Side-chain swaps in a minibinder for putative lipocalin-5 1

Target, putative lipocalin-5 1 from Rhipicephalinae ticks (possibly a single domain): MSAVNGLRFLTFLQLCFLPALAQTSTEKNDVKTENTDAFEILASIPYAEAIKDTNTNSLFKCLTARRIVFDPISPSATYEWSLNAGDGQPRKHATFYFTPGATLDTATVVINSNDSTTQTAGYPYTDYTTCGIMTLDFEGHHCTLWVKNATLSVPEECHRQFTKICGEGVSLYDKSACRQLMA

Starting binder, 69 residues in three helices: MTREERKALYIREFKRLVALWREALAANGYDDGYEDRTDALEYQIALVFRSYEREFGATVEETKAVLDA

Here is the predicted structure of the unmutated complex.
């Protein structure tokens, strides 16, 4: 058992098994139940791909989001969305500025630096590792299933949660078409 | 562990991670694992800070004061 592996293992186990941090946080959370933390989600996702959505606008085909700025202290995050502009056209981009929302599971979003245009993003579900569901109003209403990598298998639970929360949606990701669009 | 000892542990870890993060931001220009290092530090800072804020009710100004102290 190498000292390097032991250090890395202890780092994760210390966060999970440190009685002062993990147990007290668990006890506090048990008393005041909370669903998700929007900025914990945003901290964990430097890049995501949307695979399902309730919004049927073709603008959102092959939608991706890349985090270009993250400040864990404010906190704040800036994402660039890449949007479908039509066959043979370069993708369009929109910039999304996230700050804390009214509740832990929401964020306030300013789009394209327009200070008069604010929206609320909601995060009804995540597994913090592979997928998350986001609600947002932008060019219509969204209930969106985001994944970190659409080319890998997506856990069945992610799809079940999408159907439960959003209902039926449409697929946004087609590996053949989306690879071609991103080329 | 007492509440004050736990608070001190959070503050120490928060300061340590922020110092590493600022050093990483300043040291490298691009590529070669830069984004992976900064992303990992940002995530660890967020985990510690979100837990600290929930347990001790920290504000943005209190958080800045902790970093400057």
């Amino acid at each position: 058992m190498s000292a390097v592996n032991g250090l890395r293992f202890l780092t994760f186990l210390q966060l999970c098994f440190l009685p002062a941090l993990a147990q007290t946080s668990t006890e506090k959370n048990d008393v005041k139940t909370e669903n998700t933390d929007a900025f914990e989600i945003l901290a964990s996702i430097p890049y995501a791909e949307a695979i399902k959505d309730t919004n049927t606008n073709s603008l959102f085909k092959c939608l991706t989001a890349r985090r270009i700025v993250f400040d864990p202290i404010s906190p704040s995050a800036t994402y660039e969305w890449s949007l479908n502009a039509g066959d043979g056209q370069p993708r369009k981009h929109a910039t999304f500025y996230f700050t804390p929302g009214a509740t832990l599971d929401t964020a306030t979003v300013v789009i394209n630096s327009n200070d008069s245009t604010t929206q609320t993003a909601g995060y009804p579900y995540t597994d913090y590792t592979t997928c998350g569901i986001m609600t947002l109003d932008f060019e219509g209403h969204h209930c969106t299933l985001w994944v970190k990598n659409a080319t890998l298998s997506v856990p069945e639970e992610c799809h079940r949660q999408f159907t439960k929360i959003c209902g039926e949606g449409v697929s946004l990701y087609d590996k053949s078409a989306c690879r071609q669009l991103m080329a | 562990m007492t509440r004050e000892e736990r608070k001190a542990l959070y503050i120490r870890e928060f300061k340590r991670l922020v110092a590493l993060w600022r050093e990483a931001l300043a040291a490298n220009g691009y590529d070669d694992g830069y984004e992976d290092r900064t992303d990992a530090l940002e995530y660890q800072i967020a985990l510690v800070f979100r837990s600290y804020e929930r347990e001790f009710g920290a504000t943005v100004e209190e958080t800045k004061a902790v970093l400057d102290a």

The site has a nonpolar patch around target Phe70, Pro72 and Ile73, with Arg67 nearby, and an acidic stretch that includes target Asp37 and Glu40. The binder's second helix spans both, while its first meets target Leu21, Pro72 and Ile73.

Every structure and binding effect described here is computed, not measured. Each design makes one or two swaps in the best binder so far, called the reference, and replaces it only if it ranks higher.

Would you expect Trp21→Tyr with Glu42→Gly to loosen the starting binder's hold on the target?

Prediction: Yes, the modelled hold loosens greatly. Binder Trp21, in helix 1, lies against target Pro72 and Ile73, while Glu42, in helix 2, pairs with target Arg67 and touches Phe70 and Pro72. With both side chains reduced, the binder cannot be placed reliably. Lost coverage of the patch may be responsible, but the swaps cannot be judged separately.

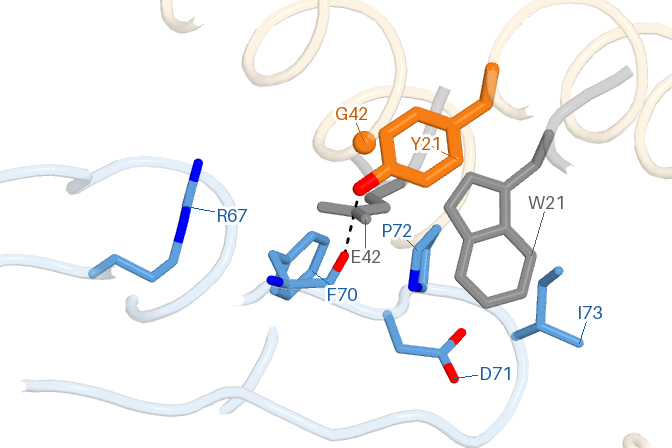
Trp21→Tyr and Glu42→Gly beside target Arg67, Phe70, Pro72 and Ile73, with old side chains gray, new ones orange and target residues blue. In every panel, a dashed line is a polar contact in that particular model; the text counts only contacts that most of the models share.

Is Asp39→Glu with Asp68→Gln likely to hurt the interaction?

Prediction: No, it is expected to help, and this design becomes the reference. Binder residue 39, in helix 2, trades a salt bridge with target Arg67 for contact with Pro46. In helix 3, where Asp68 has no lasting partner, Gln68 hydrogen bonds to the backbone of target Ile73, plausibly because an amide can donate a hydrogen bond where a carboxylate cannot. The binder also shifts: its Phe14 meets target Ile73 as its Phe49 and Leu67 leave that residue, and its Val60 reaches target Pro100.

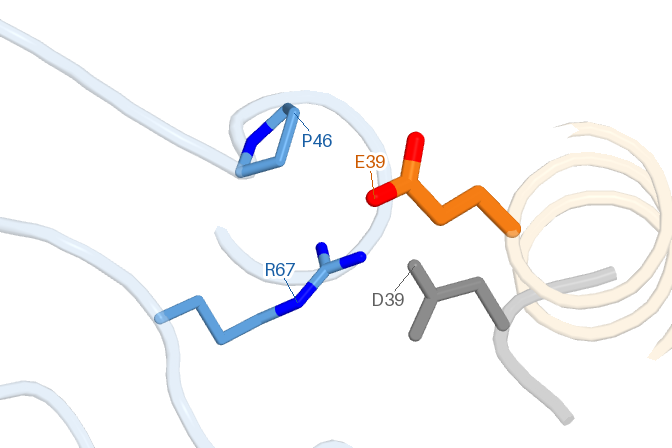
Asp39→Glu with target Pro46 and Arg67.

Is Arg50→Met harmful or helpful to the complex?

Prediction: Very harmful. Binder Arg50, in helix 2, rests on target Asp37 and Phe39 and forms a salt bridge with Asp37. Methionine is long and flexible but lacks the charged, hydrogen-bonding tip, and no convincing complex emerges. That tip probably matters beside the acidic stretch.

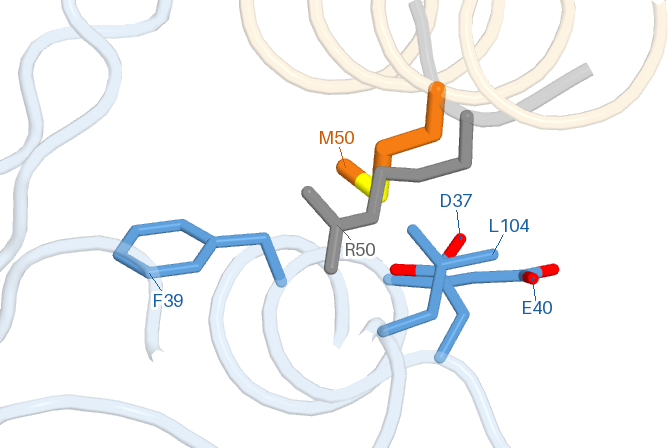
Arg50→Met with target Asp37, Phe39, Glu40 and Leu104.

Would replacing the reference with the Glu13→Lys design give a better binder?

Prediction: No, it is a large computed setback. Binder Glu13, in helix 1, only grazes target Gln14, yet reversing its charge leaves the binder without a dependable placement. So faint a contact does not explain the result.

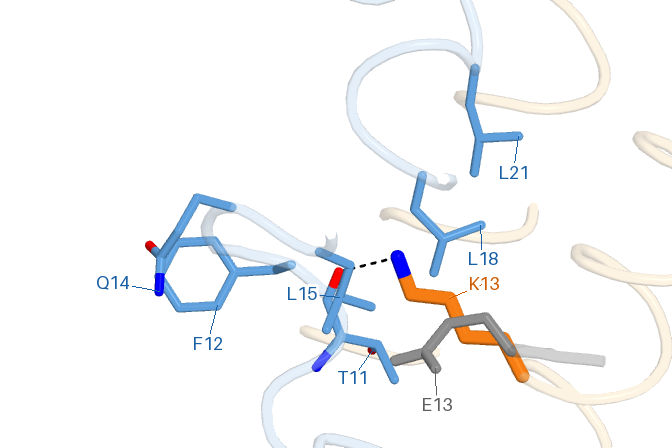
Glu13→Lys with target Gln14, Leu15, Leu18 and their neighbors.

What does Arg6→Phe with Glu13→Phe do to affinity?

Prediction: It sharply reduces predicted affinity. Binder Arg6, in helix 1, touches target Leu21 and hydrogen bonds to its backbone, while binder Glu13 skims target Gln14. The new design has no well-defined bound position. A phenyl ring cannot supply that hydrogen bond, but position 13 is sensitive too, so either swap could contribute.

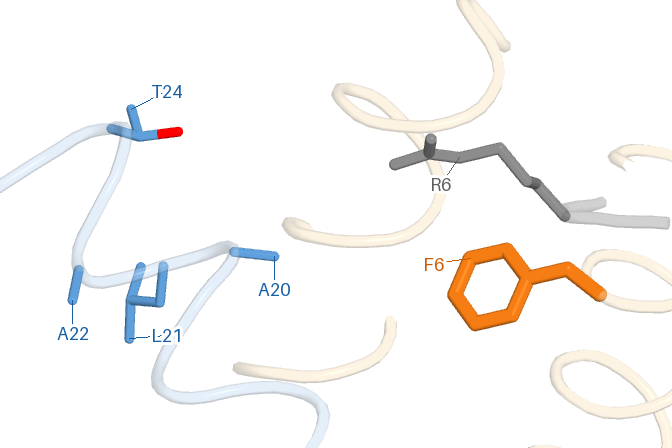
Arg6→Phe with target Ala20, Leu21, Ala22 and Thr24.

Does Ile45→Leu improve this binder's affinity?

Prediction: No, computed affinity drops steeply. Binder Ile45, in helix 2, sits against target Pro72, and with leucine the docking becomes uncertain. The two side chains match in size but branch at different carbons, which suggests that shape matters here as well as hydrophobicity.

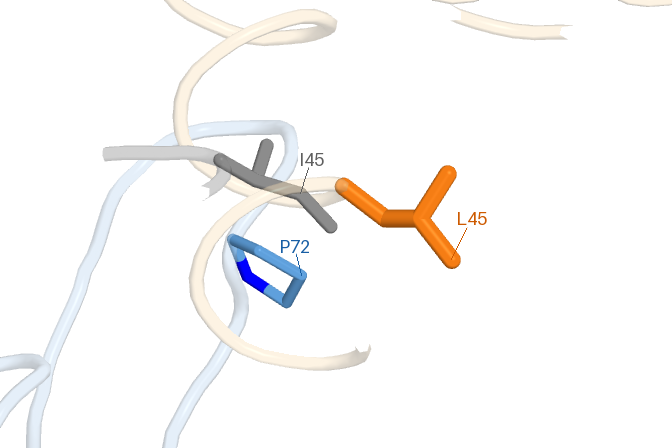
Ile45→Leu with target Pro72.

Would you expect Arg50→Met with Glu55→Leu to loosen the hold?

Prediction: Yes, the modelled hold is far looser. These helix 2 swaps remove the charge that pairs with target Asp37 and alter a residue that touches target Leu21, and no trustworthy pose remains. Arg50→Met is very damaging alone, so this says little about Leu55.

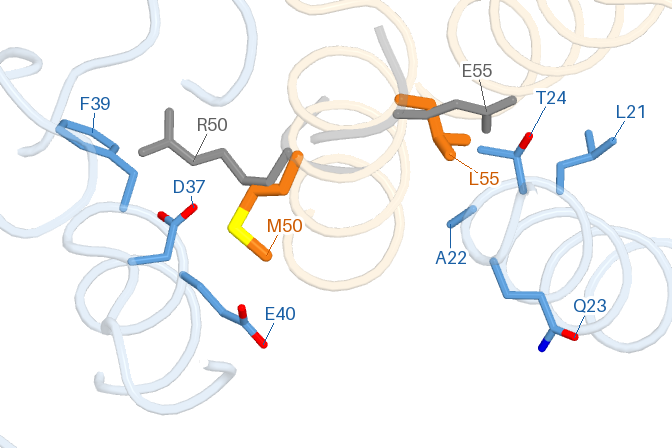
Arg50→Met and Glu55→Leu, overlaid on the reference pose, with target Leu21, Asp37, Phe39 and Glu40.

Is Glu55→Tyr with Gln68→Lys likely to hurt the interaction?

Prediction: Yes, it is expected to hurt badly. In the reference, binder Glu55 contacts target Leu21 and binder Gln68 bonds to the backbone of target Ile73. With a bulky ring at one position and a positive charge at the other, the binder finds no clear seat. Either change could be the cause.

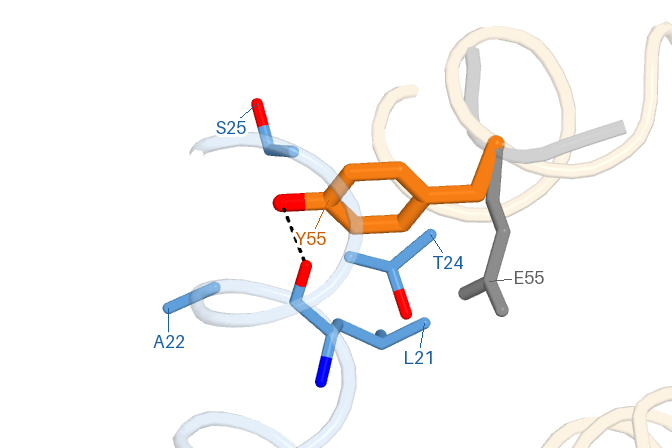
Glu55→Tyr with target Leu21, Ala22, Thr24 and Ser25.

Is Ala46→Ile harmful or helpful to the complex?

Prediction: Very helpful, and Ile46 joins the reference. Binder Ala46, in helix 2, reaches only target Phe70. Isoleucine keeps that contact and adds target Phe39, Ala43, Pro72 and Pro75, while binder Arg50 gains contact with target Leu104. The larger nonpolar side chain appears to fill a hydrophobic hollow that a methyl group leaves mostly empty.

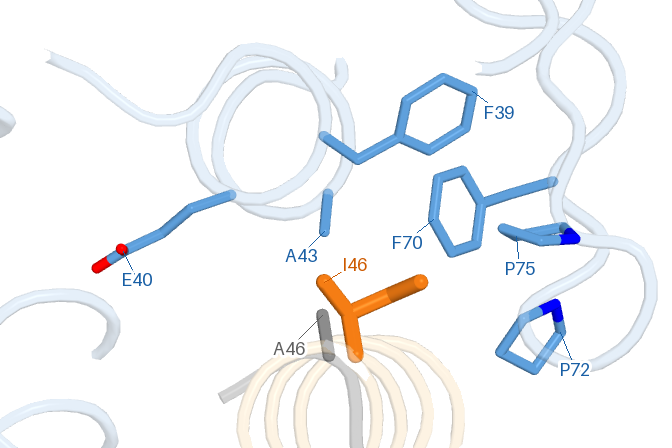
Ala46→Ile with target Phe39, Ala43, Phe70, Pro72 and Pro75.

Would a design carrying Glu55→Leu and Lys64→Ala improve on this reference?

Prediction: No, it is a major computed setback. Binder Glu55 now only brushes target Leu21 and Thr24, whereas Lys64, in helix 3, lies along target Ser74 and hydrogen bonds to its backbone. The altered binder cannot be positioned with confidence. Alanine's inability to make that bond is a plausible reason, though Leu55 may share the blame.

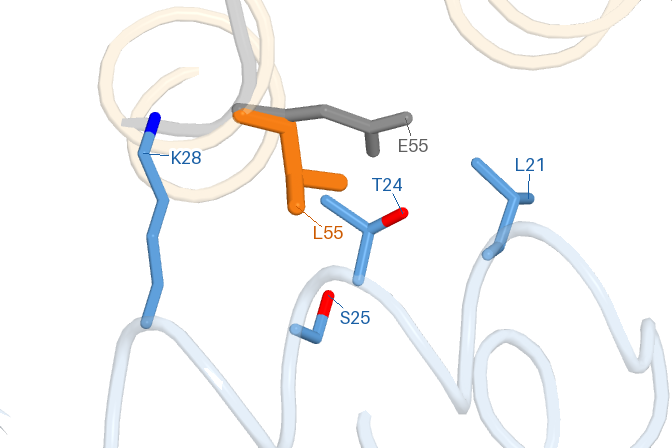
Glu55→Leu, overlaid on the reference pose, with target Leu21, Thr24, Ser25 and Lys28.

What does Ser51→Phe with Arg54→Leu do to affinity?

Prediction: It greatly reduces modelled affinity. In helix 2, Phe51 reaches target Phe17 where serine has no steady partner, but Leu54 gives up arginine's salt bridge with target Asp37 and its contact with Leu104. The binder moves, bringing its Tyr30 to target Val69 but losing contacts at target Pro75 and Pro100, along with binder Arg50's bond to the target backbone. The new packing apparently cannot repay these losses.

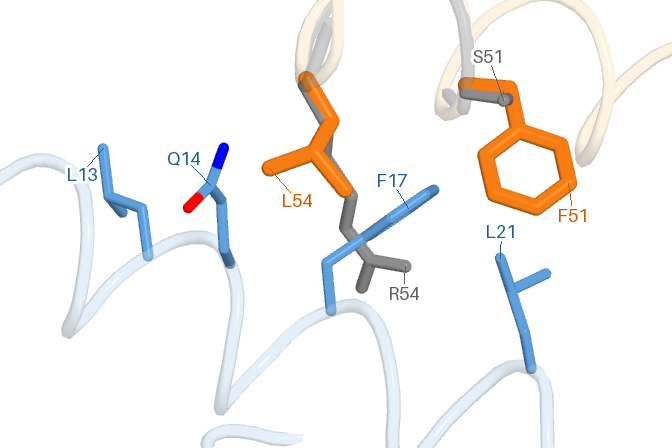
Ser51→Phe and Arg54→Leu, with the reference overlaid on the new pose, beside target Leu13, Gln14, Phe17 and Leu21.

Does Ile46→Gln improve affinity?

Prediction: No, predicted affinity falls a long way. Binder Ile46 nestles among target Phe39, Ala43, Phe70, Pro72 and Pro75, and glutamine yields no credible bound arrangement. Its amide would probably find few hydrogen-bond partners there. Taken with alanine, this suggests that the position needs bulk that is also nonpolar.

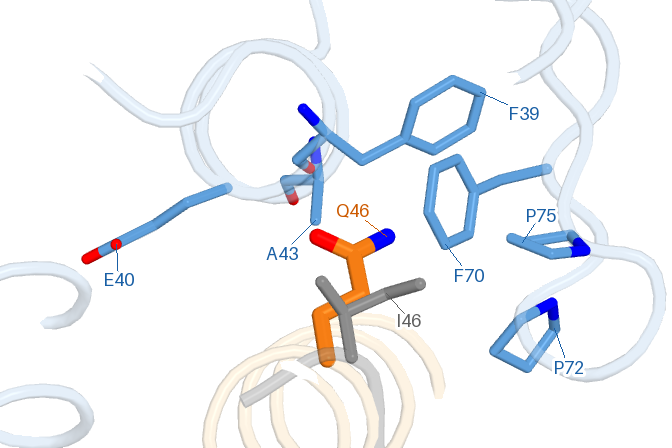
Ile46→Gln, overlaid on the reference pose, with target Phe39, Ala43, Phe70, Pro72 and Pro75.

Would you expect Phe14→Tyr with Asp32→Leu to loosen the hold?

Prediction: No, the computed hold tightens, and both swaps enter the reference. In helix 1, Phe14 presses on target Ile73, whereas Tyr14 only skims Pro72 and Ile73. Binder loop residue 32 has no stable target contact before or after. Elsewhere, binder Arg50 gains contact with target Phe39, and binder Glu39 leaves target Pro46. These changes do not clearly explain the gain.

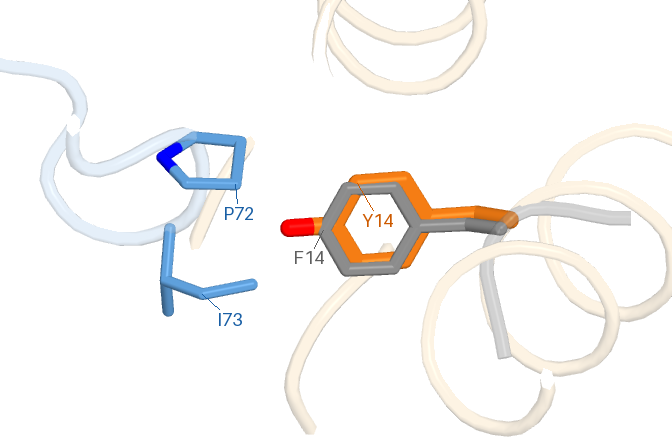
Phe14→Tyr with target Pro72 and Ile73.

Is Leu9→Met with Arg50→Ile likely to hurt the interaction?

Prediction: Yes, it is expected to hurt. Binder residue 9, in helix 1, loses touch with target Leu18. Binder Ile50 lies against target Asp37 and Glu40, but lacks arginine's salt bridge to Asp37, its packing with Phe39 and Leu104, and its bond to the Leu104 backbone. Binder Glu53 also ends up near target Asp37, so repulsion may add to the cost.

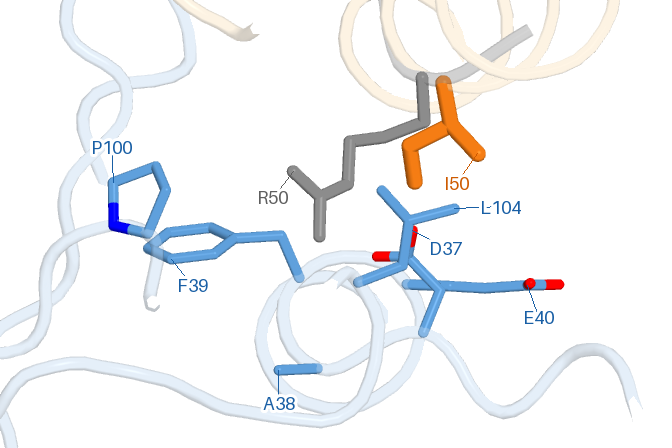
Arg50→Ile with target Asp37, Phe39, Glu40 and Leu104.

Is Arg50→Tyr with Lys64→Gln harmful or helpful to the complex?

Prediction: Strongly harmful. Binder Tyr50 still touches target Asp37, Phe39 and Leu104, but forms no salt bridge and bonds to the backbone of Phe39 instead of Leu104. Binder Gln64 keeps the hydrogen bond to target Ser74 without lysine's packing, and binder Phe49 leaves target Pro75. With so much contact preserved, the lost positive charges are a reasonable suspect, though neither swap is isolated.

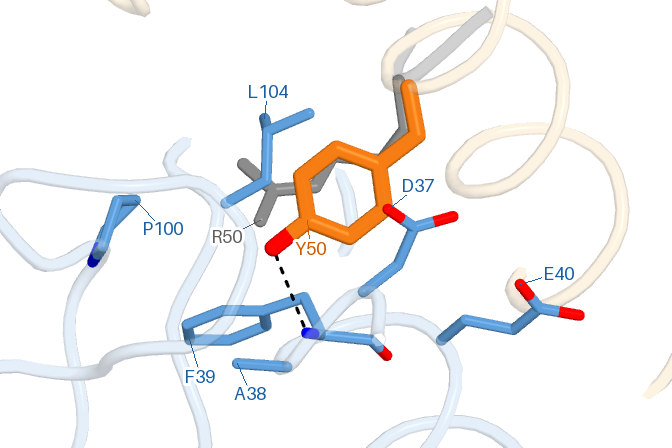
Arg50→Tyr with target Asp37, Phe39, Glu40 and Leu104.

Would a design carrying Glu39→Asp and Glu42→Gly improve on the reference?

Prediction: Yes, it is a computed improvement and becomes the reference. Binder residue 39 pairs with target Arg67 both before and after, while Gly42 retains only a trace of glutamate's contact with target Phe70 and Pro72. The binder resettles: its Leu32 meets target Val69 and makes a backbone-to-backbone hydrogen bond with Phe70, its Tyr34 reaches target Pro46, and its Tyr43 leaves target Arg8 and Glu40. Removing the side chain at 42 may let the loop approach. The same glycine fares very poorly alongside Trp21→Tyr in the first design, which points to either that swap or the different surrounding sequence.

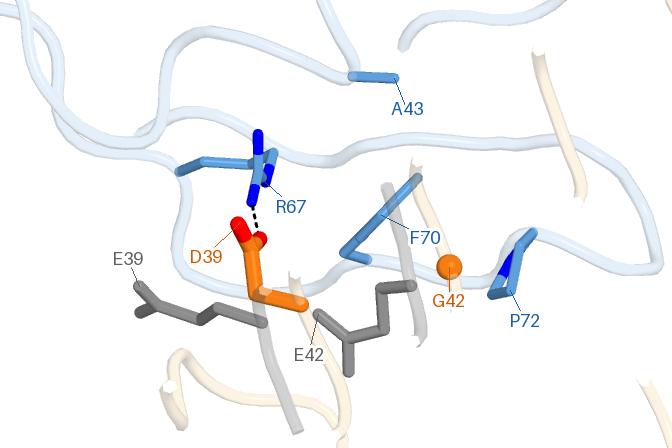
Glu39→Asp and Glu42→Gly with target Ala43, Arg67, Phe70 and Pro72.

What does Tyr10→Val with Arg50→Gly do to affinity?

Prediction: It reduces modelled affinity. In helix 1, Val10 loses tyrosine's contact with target Leu21. Binder Gly50 scarcely reaches target Asp37 and gives up Phe39 and Leu104. As the pose changes, binder Arg54 exchanges its salt bridge with target Asp37 for a bond to the Asn35 backbone, binder Leu32 leaves target Val69, and binder Glu53 nears the like-charged target Asp37. Renewed contact between binder Tyr43 and target Glu40 seems too little to compensate.

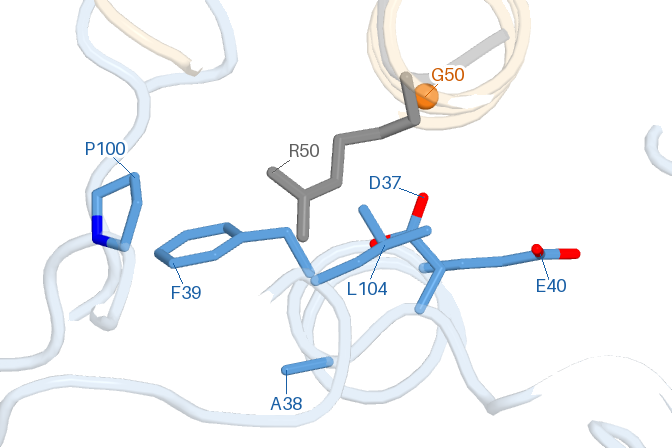
Arg50→Gly with target Asp37, Phe39, Glu40 and Leu104.

Does Val48→Tyr with Ser51→Glu improve affinity?

Prediction: No, predicted affinity drops. In helix 2, Tyr48 reaches target Leu15 where valine has no regular partner, and residue 51 moves from grazing target Ala20 and Leu21 to grazing Phe12. In the shifted pose, binder Tyr43 regains target Glu40, but binder Tyr34 leaves target Pro46, and binder Arg50 loses target Phe39 and its bond to the Leu104 backbone. The added contacts may come at the expense of more useful ones.

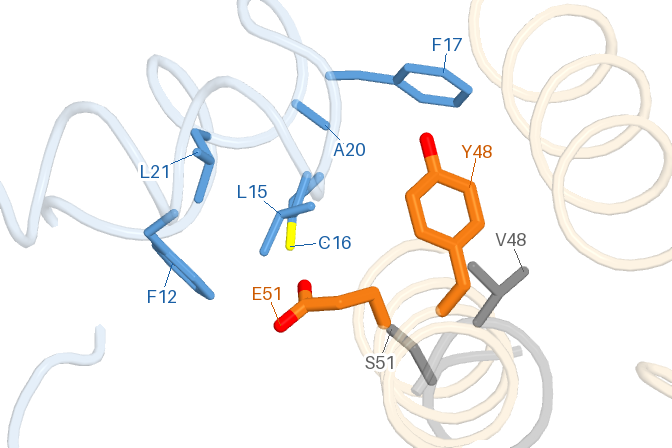
Val48→Tyr and Ser51→Glu with target Phe12, Leu15, Ala20 and Leu21.

The best design overall carries Phe14→Tyr, Asp32→Leu, Glu42→Gly, Ala46→Ile and Asp68→Gln, with position 39 back at aspartate. It ranks far above the start, and its interface is predicted with confidence.

Final binder: MTREERKALYIREYKRLVALWREALAANGYDLGYEDRTDALGYQIILVFRSYEREFGATVEETKAVLQA

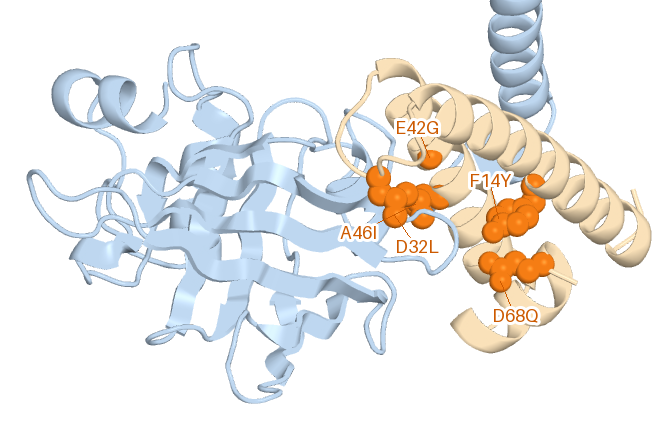
The final complex, with the target pale blue, the binder pale orange and side chains that differ from the start as orange spheres.

The predictions favor a binder that fits the target's nonpolar patch closely. Binder Ile46 is the clearest case, far ahead of small alanine or polar glutamine among target Phe39, Phe70 and the nearby prolines. Next to it, position 45 prefers isoleucine to leucine, and binder Val18, Trp21 and Phe49 extend the hydrophobic cover. At the acidic stretch they favor binder Arg50, which combines a salt bridge, packing and a backbone hydrogen bond, and probably Arg54 as well.

On the weaker evidence of paired swaps, they also favor binder Lys64 and Gln68 as hydrogen-bond donors to the target backbone, Tyr10 against target Leu21, and Asp39 opposite target Arg67, with Gly42 and Leu32 accompanying a close approach of the loop. They argue against removing the positive charges facing target Asp37, putting lysine at binder position 13, or adding aromatic bulk at binder positions 48 and 51 if it disturbs the central contacts.